Designing a nanobody against a calcium:proton antiporter

The surface this nanobody covers is a stretch of helix and its neighbouring loops on a calcium:proton antiporter from a Deltaproteobacteria bacterium. Small alanine and threonine side chains lie there beside phenylalanines and a few charged groups.

The target sequence, which may be one domain of the protein: MTSHQPKKAEDWVERAKAFCTATGKEIAMAEFTNPRGQFVQNQQYIFVLDMEANMLAHGMNQLFVGKNFMEVKDITGKKFVKEIVNMAREKGAGWIEYNWSDPIAKKTLPKTLYFEKVDNMIICCGTYRETPDASELDLL

The starting nanobody: QVQLQESGGGLVQAGGSLRLSCVASGRTPGIEAMVWFRQAPGKERKFVAAIHRKIKFYAESVKGRFTISRDNAKNTVHLQMNSLKPEDTAVYYCHSKLRGTDEYYWGKGTQVTVSS

Here is the predicted structure of the unmutated complex.
């Protein structure tokens, strides 16, 4: 549990921002949500929230699109999406850490997320501090 | 007012190459981004390639065959299309965002036809 890739997450968000600016919101959200698209690679993906914590795009689970995550908690009770929205509103961009547990693997893995506000959207990309189980990546 | 003009389309045999250009004309504050889309008859319009500043994007179906580039100071973007396949047949549209606005503009399209 020693590897961390903050540069990769920031680079992915920068590319996603650039794509959204280039194509406009509707086309960008569809591409981010495409599991075979350019923004899903080796378990790395983009998800996008609006300022009310509704999911606008998700690279690994399109069933999340349209659902609200404001009150979702990690295993420690942290409402990490609410924090993302609050930090994006106040500071525009940042990092957040939350704990993740898989009942099958019986592991708690720290997940670090980079996010950046673009207009009224928040573009997010996560990293892990160790090699995650693929099922854990599918949850958010 | 900005107008986008595509050129360079045509008929080419499979395996051949074409170079598309998109020129922005009129009094413009500058192009922030340029995107190529294509639309085959009866199909939805699909993303092909984009350039924003120094960052280039390609659809998986064209990676390694198509190259997007920007000519210096000419408000012109090119799409070099190599190793063309019949499935590349479509009308190609350029789509541009102007710097400093939320406005996006579409060109009228140029036909690319790749025969077997």
């Amino acid at each position: 549990m020693t590897s961390h890739q903050p540069k990769k997450a920031e680079d992915w968000v920068e590319r996603a921002k650039a794509f959204c600016t280039a194509t406009g919101k509707e086309i960008a959200m569809a591409e981010f949500t495409n599991p075979r698209g350019q923004f899903v690679q080796n378990q790395q993906y983009i998800f996008v929230l609006d300022m009310e914590a509704n999911m606008l795009a998700h690279g690994m689970n399109q069933l999340f699109v349209g659902k609200n995550f404001m009150e979702v908690k990690d295993i420690t009770g942290k409402k990490f999406v609410k924090e993302i929205v609050n930090m994006a509103r106040e500071k525009g961009a940042g990092w957040i850490e939350y704990n993740w547990s898989d009942p099958i693997a019986k592991k708690t893995l720290p997940k670090t997320l980079y996010f950046e506000k673009v207009d009224n959207m928040i573009i997010c990309c996560g990293t892990y501090r160790e090699t995650p189980d693929a099922s854990e990546l599918d949850l958010l | 007012q900005v107008q986008l003009q595509e050129s360079g389309g045509g008929l080419v045999q499979a395996g051949g190459s074409l170079r598309l250009s998109c020129v922005a004309s009129g009094r413009t504050p500058g192009i922030e981004a340029m995107v190529w889309f294509r639309q085959a008859p009866g199909k939805e319009r699909k993303f092909v390639a984009a350039i924003h500043r120094k960052i280039k994007f390609y659809a998986e179906s064209v990676k390694g065959r198509f190259t997007i580039s920007r000519d210096n100071a000419k408000n012109t973007v090119h799409l070099q299309m190599n190793s063309l396949k019949p499935e590349d047949t479509a009308v190609y549209y350029c789509h541009s965002k102007l710097r400093g606005t939320d406005e996006y503009y579409w060109g009228k399209g140029t036909q690319v036809t790749v025969s077997s």

Residues are numbered sequentially along each chain, not by an antibody convention. All structures and binding effects here are computed rather than measured, and they may be mistaken. Each step makes replacements in the baseline, the best design so far.

Problem 1. What happens when the binder takes V35W in CDR1 and H95Y in CDR3?

Solution. The variant comes out far behind in the prediction. V35 rests against target A22 and T23, which H95 only grazes. With larger rings at both positions, the binder cannot be placed reliably. Crowding is a plausible cause.

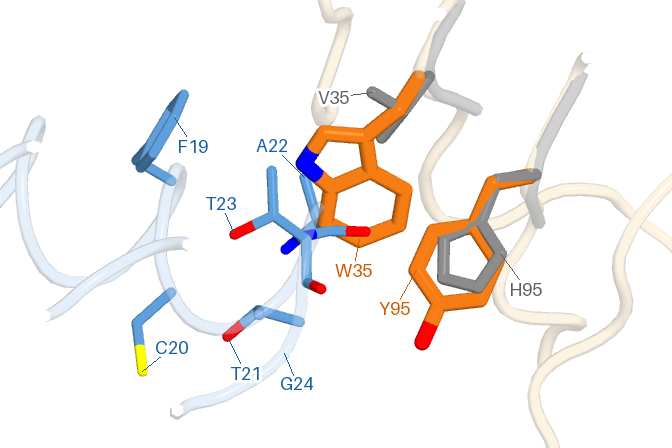
V35W and H95Y laid onto the earlier pose near target A22 and T23, with old side chains gray, new ones orange and target residues blue. In every panel, a dashed line is a polar contact in that particular model; the text counts only contacts that most of the models share.

Problem 2. How does the binder fare with F57L in CDR2 and Y104K in CDR3?

Solution. Predicted affinity is much lower. F57 lies across target R15, A18, F19, Q38 and F39, while Y104 hydrogen-bonds to the backbone of target T21 and leans on T23 and G24. Both rings go at once, and no dependable pose remains to show which loss matters.

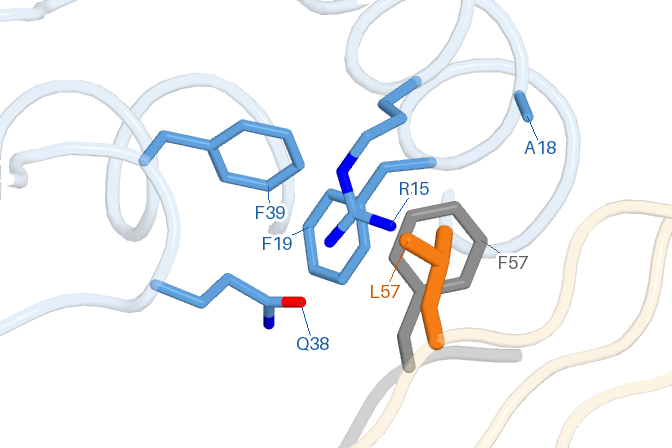
F57L beside target R15, A18, F19, Q38 and F39.

Problem 3. What do T101E and Y104R, both in CDR3, do?

Solution. The pair outperforms the start in silico and joins the baseline. Position 101 has no lasting target contact before or after. R104 gives up the tyrosine's packing but hydrogen-bonds to the backbone of target A22 as well as T21, while binder K97 loses its packing against T21. Arginine's long, donor-rich side chain suits the exposed carbonyls near a helix end, making it the likelier contributor, though it is not tested alone.

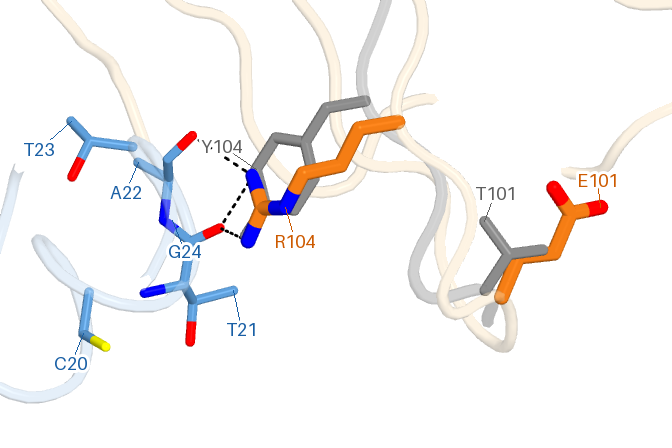
Y104R and T101E, with target T21, A22, T23 and G24.

Problem 4. What follows from H52N in CDR2 together with R104V?

Solution. These replacements are expected to hurt badly. H52 sits against target A18 and T21, and asparagine offers less surface for that job. Valine cannot make the arginine's side-chain hydrogen bonds. Either loss could explain why the variant has no credible binding pose.

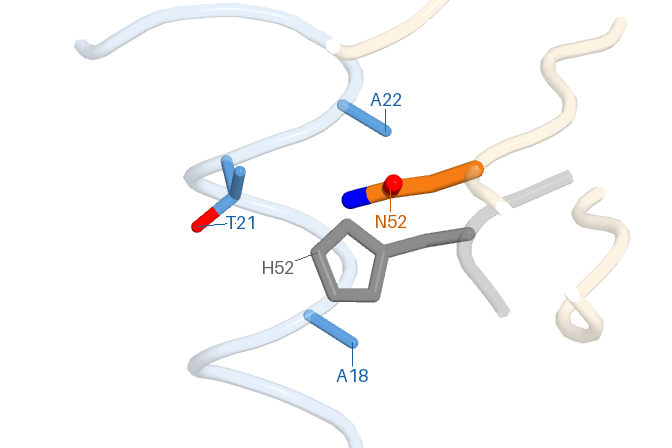
H52N near target A18, T21 and A22.

Problem 5. How do F57G and R104H compare with the baseline?

Solution. They underperform severely in silico, leaving the binder's placement uncertain. Glycine removes the side chain covering target R15, A18, F19 and F39, and histidine may be too short to reach the target backbone as arginine does.

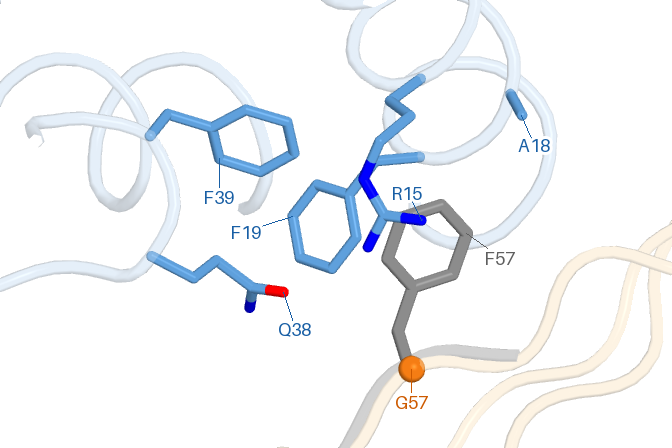
F57G laid onto the earlier pose by target R15, A18, F19 and F39.

Problem 6. What if methionine enters both CDR1 and CDR2, as A33M and F57M?

Solution. Predicted affinity drops sharply, and no trustworthy pose emerges. The small A33 fits against target A22, where methionine may lack room. At position 57, a flexible chain replaces the flat ring that lies against target F19 and its neighbours.

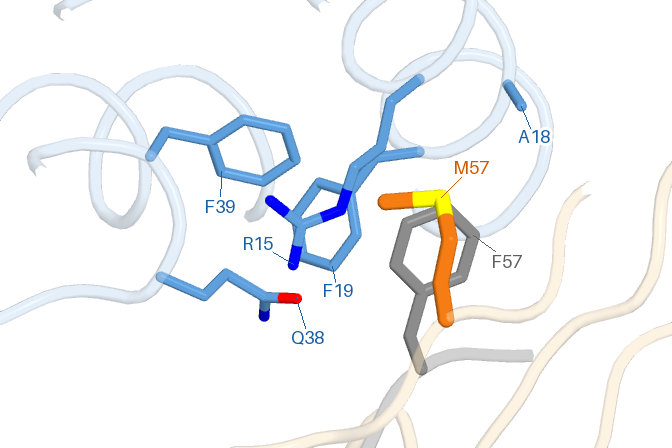
F57M beside target R15, A18, F19 and F39.

Problem 7. What is the effect of I55L and F57L in CDR2?

Solution. This design comes out behind in the prediction. I55 only brushes target E14, R15 and A18, whereas L55 settles against E14. L57 keeps target R15 and F19 but loses A18 and F39, which may outweigh that gain.

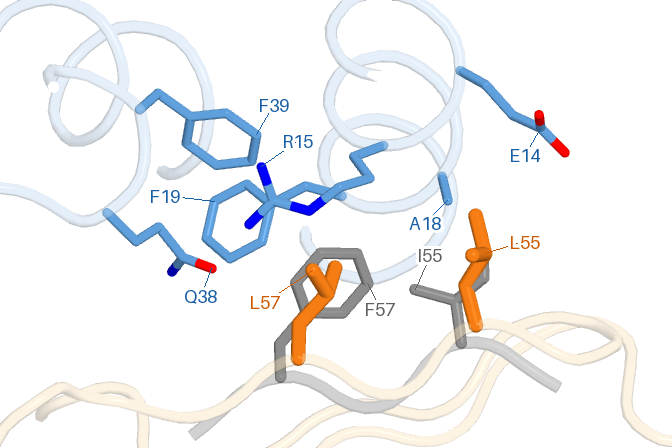
F57L and I55L with target E14, R15, A18, F19 and F39.

Problem 8. How does the binder respond to V35N in CDR1 and A50L in CDR2?

Solution. It falls far behind in the prediction and has no reliable pose. V35 contacts target A22, and A50 just reaches the same residue. Burying a polar amide or adding leucine's bulk could each disturb this close approach to the helix.

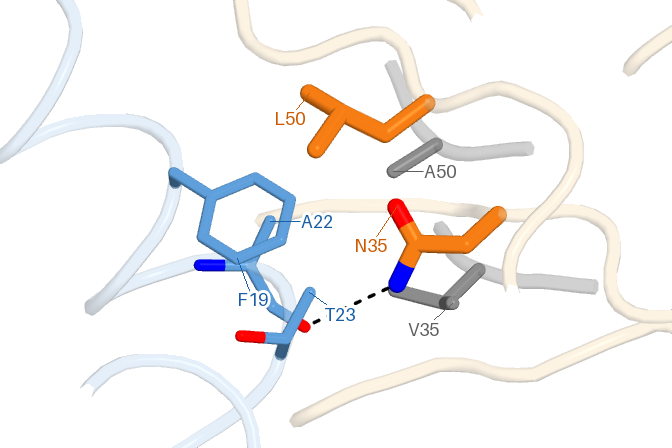
A50L and V35N near target F19, A22 and T23.

Problem 9. What comes of I55N in CDR2 with K97Y in CDR3?

Solution. Predicted affinity is essentially unchanged, so the baseline stays. N55 rests on target A18 and Y97 on target T21, where the old side chains make only glancing contact. Closer packing at these positions brings no evident net benefit.

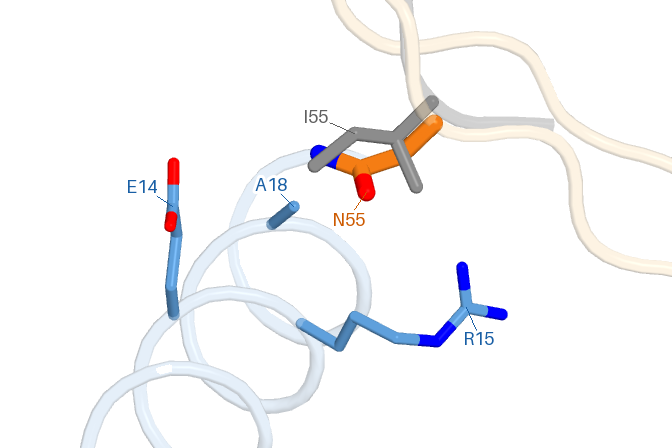
I55N beside target E14, R15 and A18.

Problem 10. What happens with tyrosines at both positions in V35Y and F57Y?

Solution. The pair is expected to hurt greatly, and the complex cannot be modelled with confidence. Y57 adds just a hydroxyl to the ring against target F19, while Y35 puts a large ring where valine meets target A22. Crowding at 35 would fit step 1, but the hydroxyl may also carry a cost.

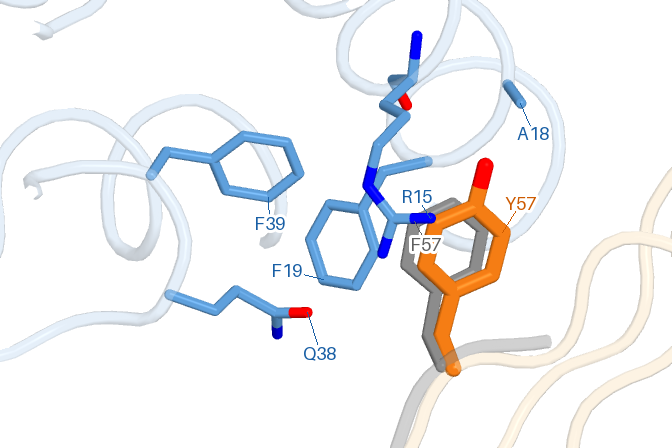
F57Y laid onto the earlier pose near target R15, A18, F19 and F39.

Problem 11. Where do E32F in CDR1 and H52N leave the design?

Solution. It underperforms by a wide margin in silico. In the baseline, E32 and H52 both lean on target T21, and H52 also meets A18. The variant yields no settled pose, so its contacts cannot explain the result. N52 recurs from step 4, again with a partner that could be responsible.

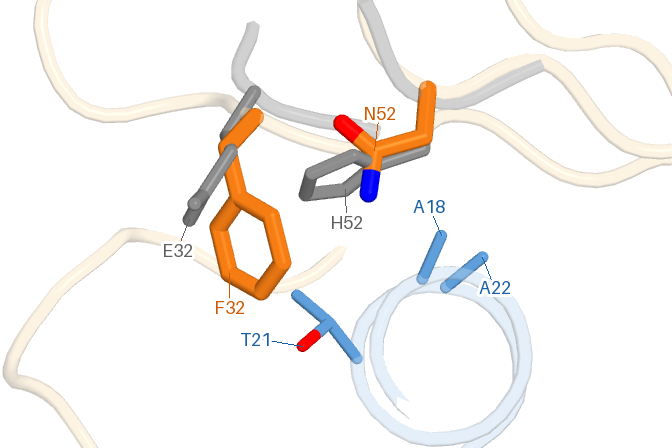
H52N and E32F laid onto the earlier pose by target A18, T21 and A22.

Problem 12. What do the adjacent CDR3 replacements E103P and R104Y do?

Solution. Predicted affinity is far lower. Y104 packs against target T21 and keeps the hydrogen bond to its backbone, but the bond to A22 disappears. Neither residue at 103 holds a target contact, although proline could add to the cost by constraining the loop.

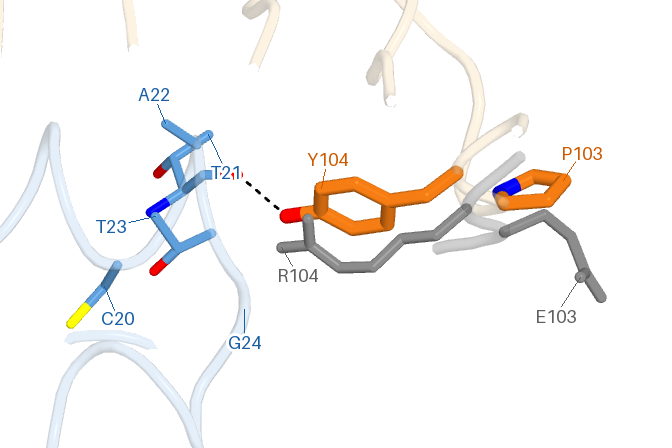
R104Y and E103P, with target T21, A22 and T23.

Problem 13. How do I55V and Y58W in CDR2 fare?

Solution. They come out behind in the prediction. V55 retains only a faint touch on target R15, losing those on E14 and A18. W58 makes a backbone hydrogen bond to target Q38, which Y58 merely skims. The contacts do not clearly explain the decline.

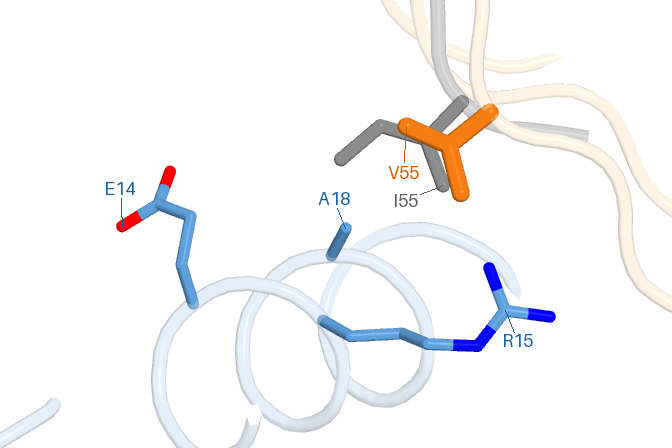
I55V near target E14, R15 and A18.

Problem 14. What results from combining F57Y with R104S?

Solution. A large loss of affinity is predicted, with no convincing pose. Serine is probably too short to replace the arginine's bonds to target T21 and A22. Y57 also brings a polar group to the patch around target F19, and the effects cannot be separated.

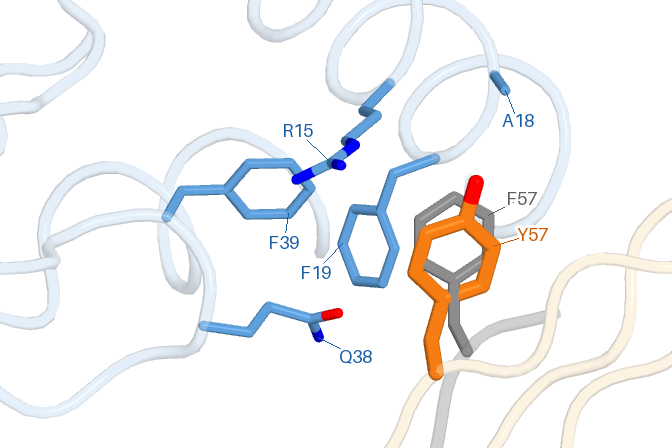
F57Y beside target R15, A18, F19 and F39.

Problem 15. What happens when CDR2 takes H52V and K56L?

Solution. The variant comes out ahead in the prediction and becomes the baseline. V52 sits on target A18 and A22, where histidine meets A18 and T21. L56 forms a backbone hydrogen bond to target R15, which lysine hardly reaches. Elsewhere, binder K97 regains target T21, binder A33 loses A22, and R104 trades its bond to the A22 backbone for one to C20. A compact nonpolar residue may suit the target's alanines, and removing a positive charge near R15 may also help.

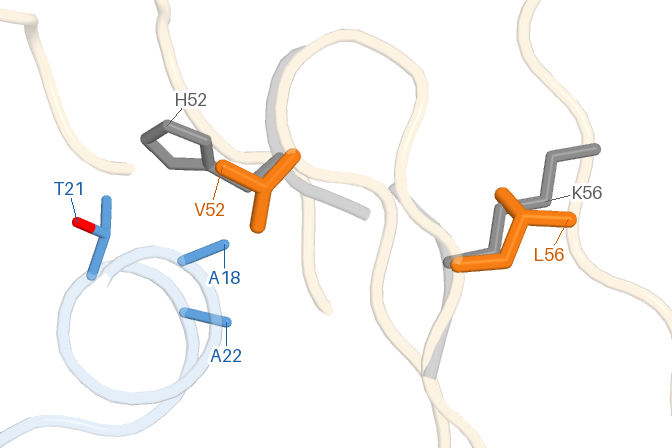
H52V and K56L, with target A18, T21 and A22.

Problem 16. What is the effect of G30A in CDR1 together with F57L?

Solution. Predicted affinity is higher, and both replacements are carried forward. Position 30 makes no steady target contact either way. L57 covers target R15, A18 and F19, just as F57 does in this baseline. Binder I55 now packs against target E14 and A18, R104 recovers its bond to A22, and K97 loses its packing on T21. Unlike in step 7, leucine gives up none of the ring's partners. The altered CDR2 may accommodate it better, or A30 may help by steadying CDR1.

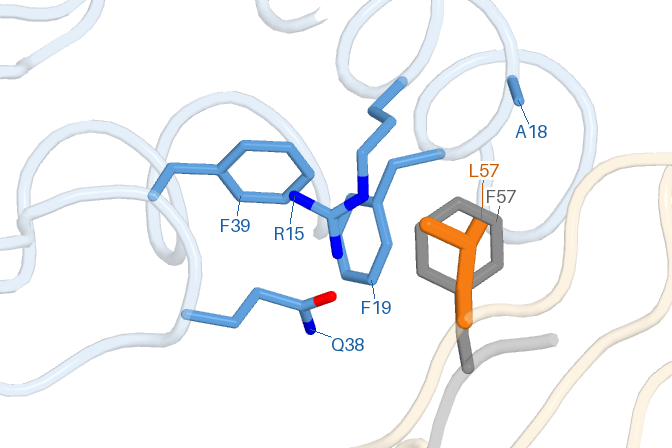
F57L beside target R15, A18 and F19.

Problem 17. How does the design fare with V52W and R104M?

Solution. It underperforms heavily in silico and cannot be placed with any certainty. Tryptophan may be too large where V52 meets target A18 and T21, and methionine has no side-chain donor for the backbone of target T21 and A22.

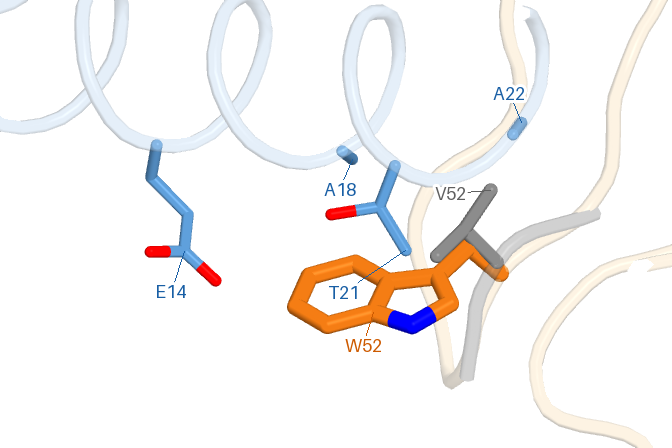
V52W near target E14, A18, T21 and A22.

The best design overall comes from step 16. It carries G30A, H52V, K56L, F57L, T101E and Y104R, has a confidently modelled interface, and comes out far ahead of the start in the prediction.

Its sequence: QVQLQESGGGLVQAGGSLRLSCVASGRTPAIEAMVWFRQAPGKERKFVAAIVRKILLYAESVKGRFTISRDNAKNTVHLQMNSLKPEDTAVYYCHSKLRGEDERYWGKGTQVTVSS

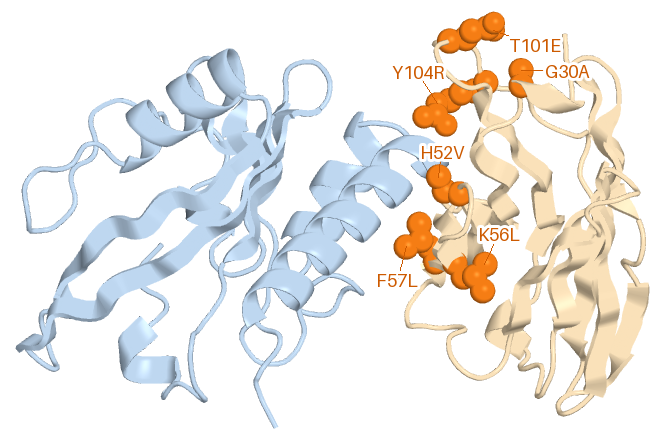
The whole final complex, with the target pale blue, the binder pale orange and side chains that differ from the start as orange spheres.

Against this target, the predictions favor modest nonpolar side chains along the helix and a long hydrogen-bond donor at its end. Binder V35 meets target A22, V52 meets A18 and T21, I55 meets E14 and A18, and L57 covers R15, A18 and F19. Binder R104 bonds to the backbone of target T21 and A22, and every variant that replaces it falls far behind. Leucine at 57 depends on context, coming out ahead only alongside A30, V52 and L56.

Around this core, the binder's framework residues F37 and F47 together cover target F19, T23 and I27, and binder E32 rests on T21. Binder R53 forms a salt bridge with target E14, while binder Y58 and E60 engage Q38. Of these, F37, F47, R53 and E60 are never varied.

Because all replacements come in pairs, lessons about single positions remain inferences. With that limit, the predictions favor keeping arginine at 104 and a hydrophobic side chain at 57, and avoiding added bulk at 33, 35 and 50, asparagine at 35 or 52, tryptophan at 52, and glycine, methionine or tyrosine at 57.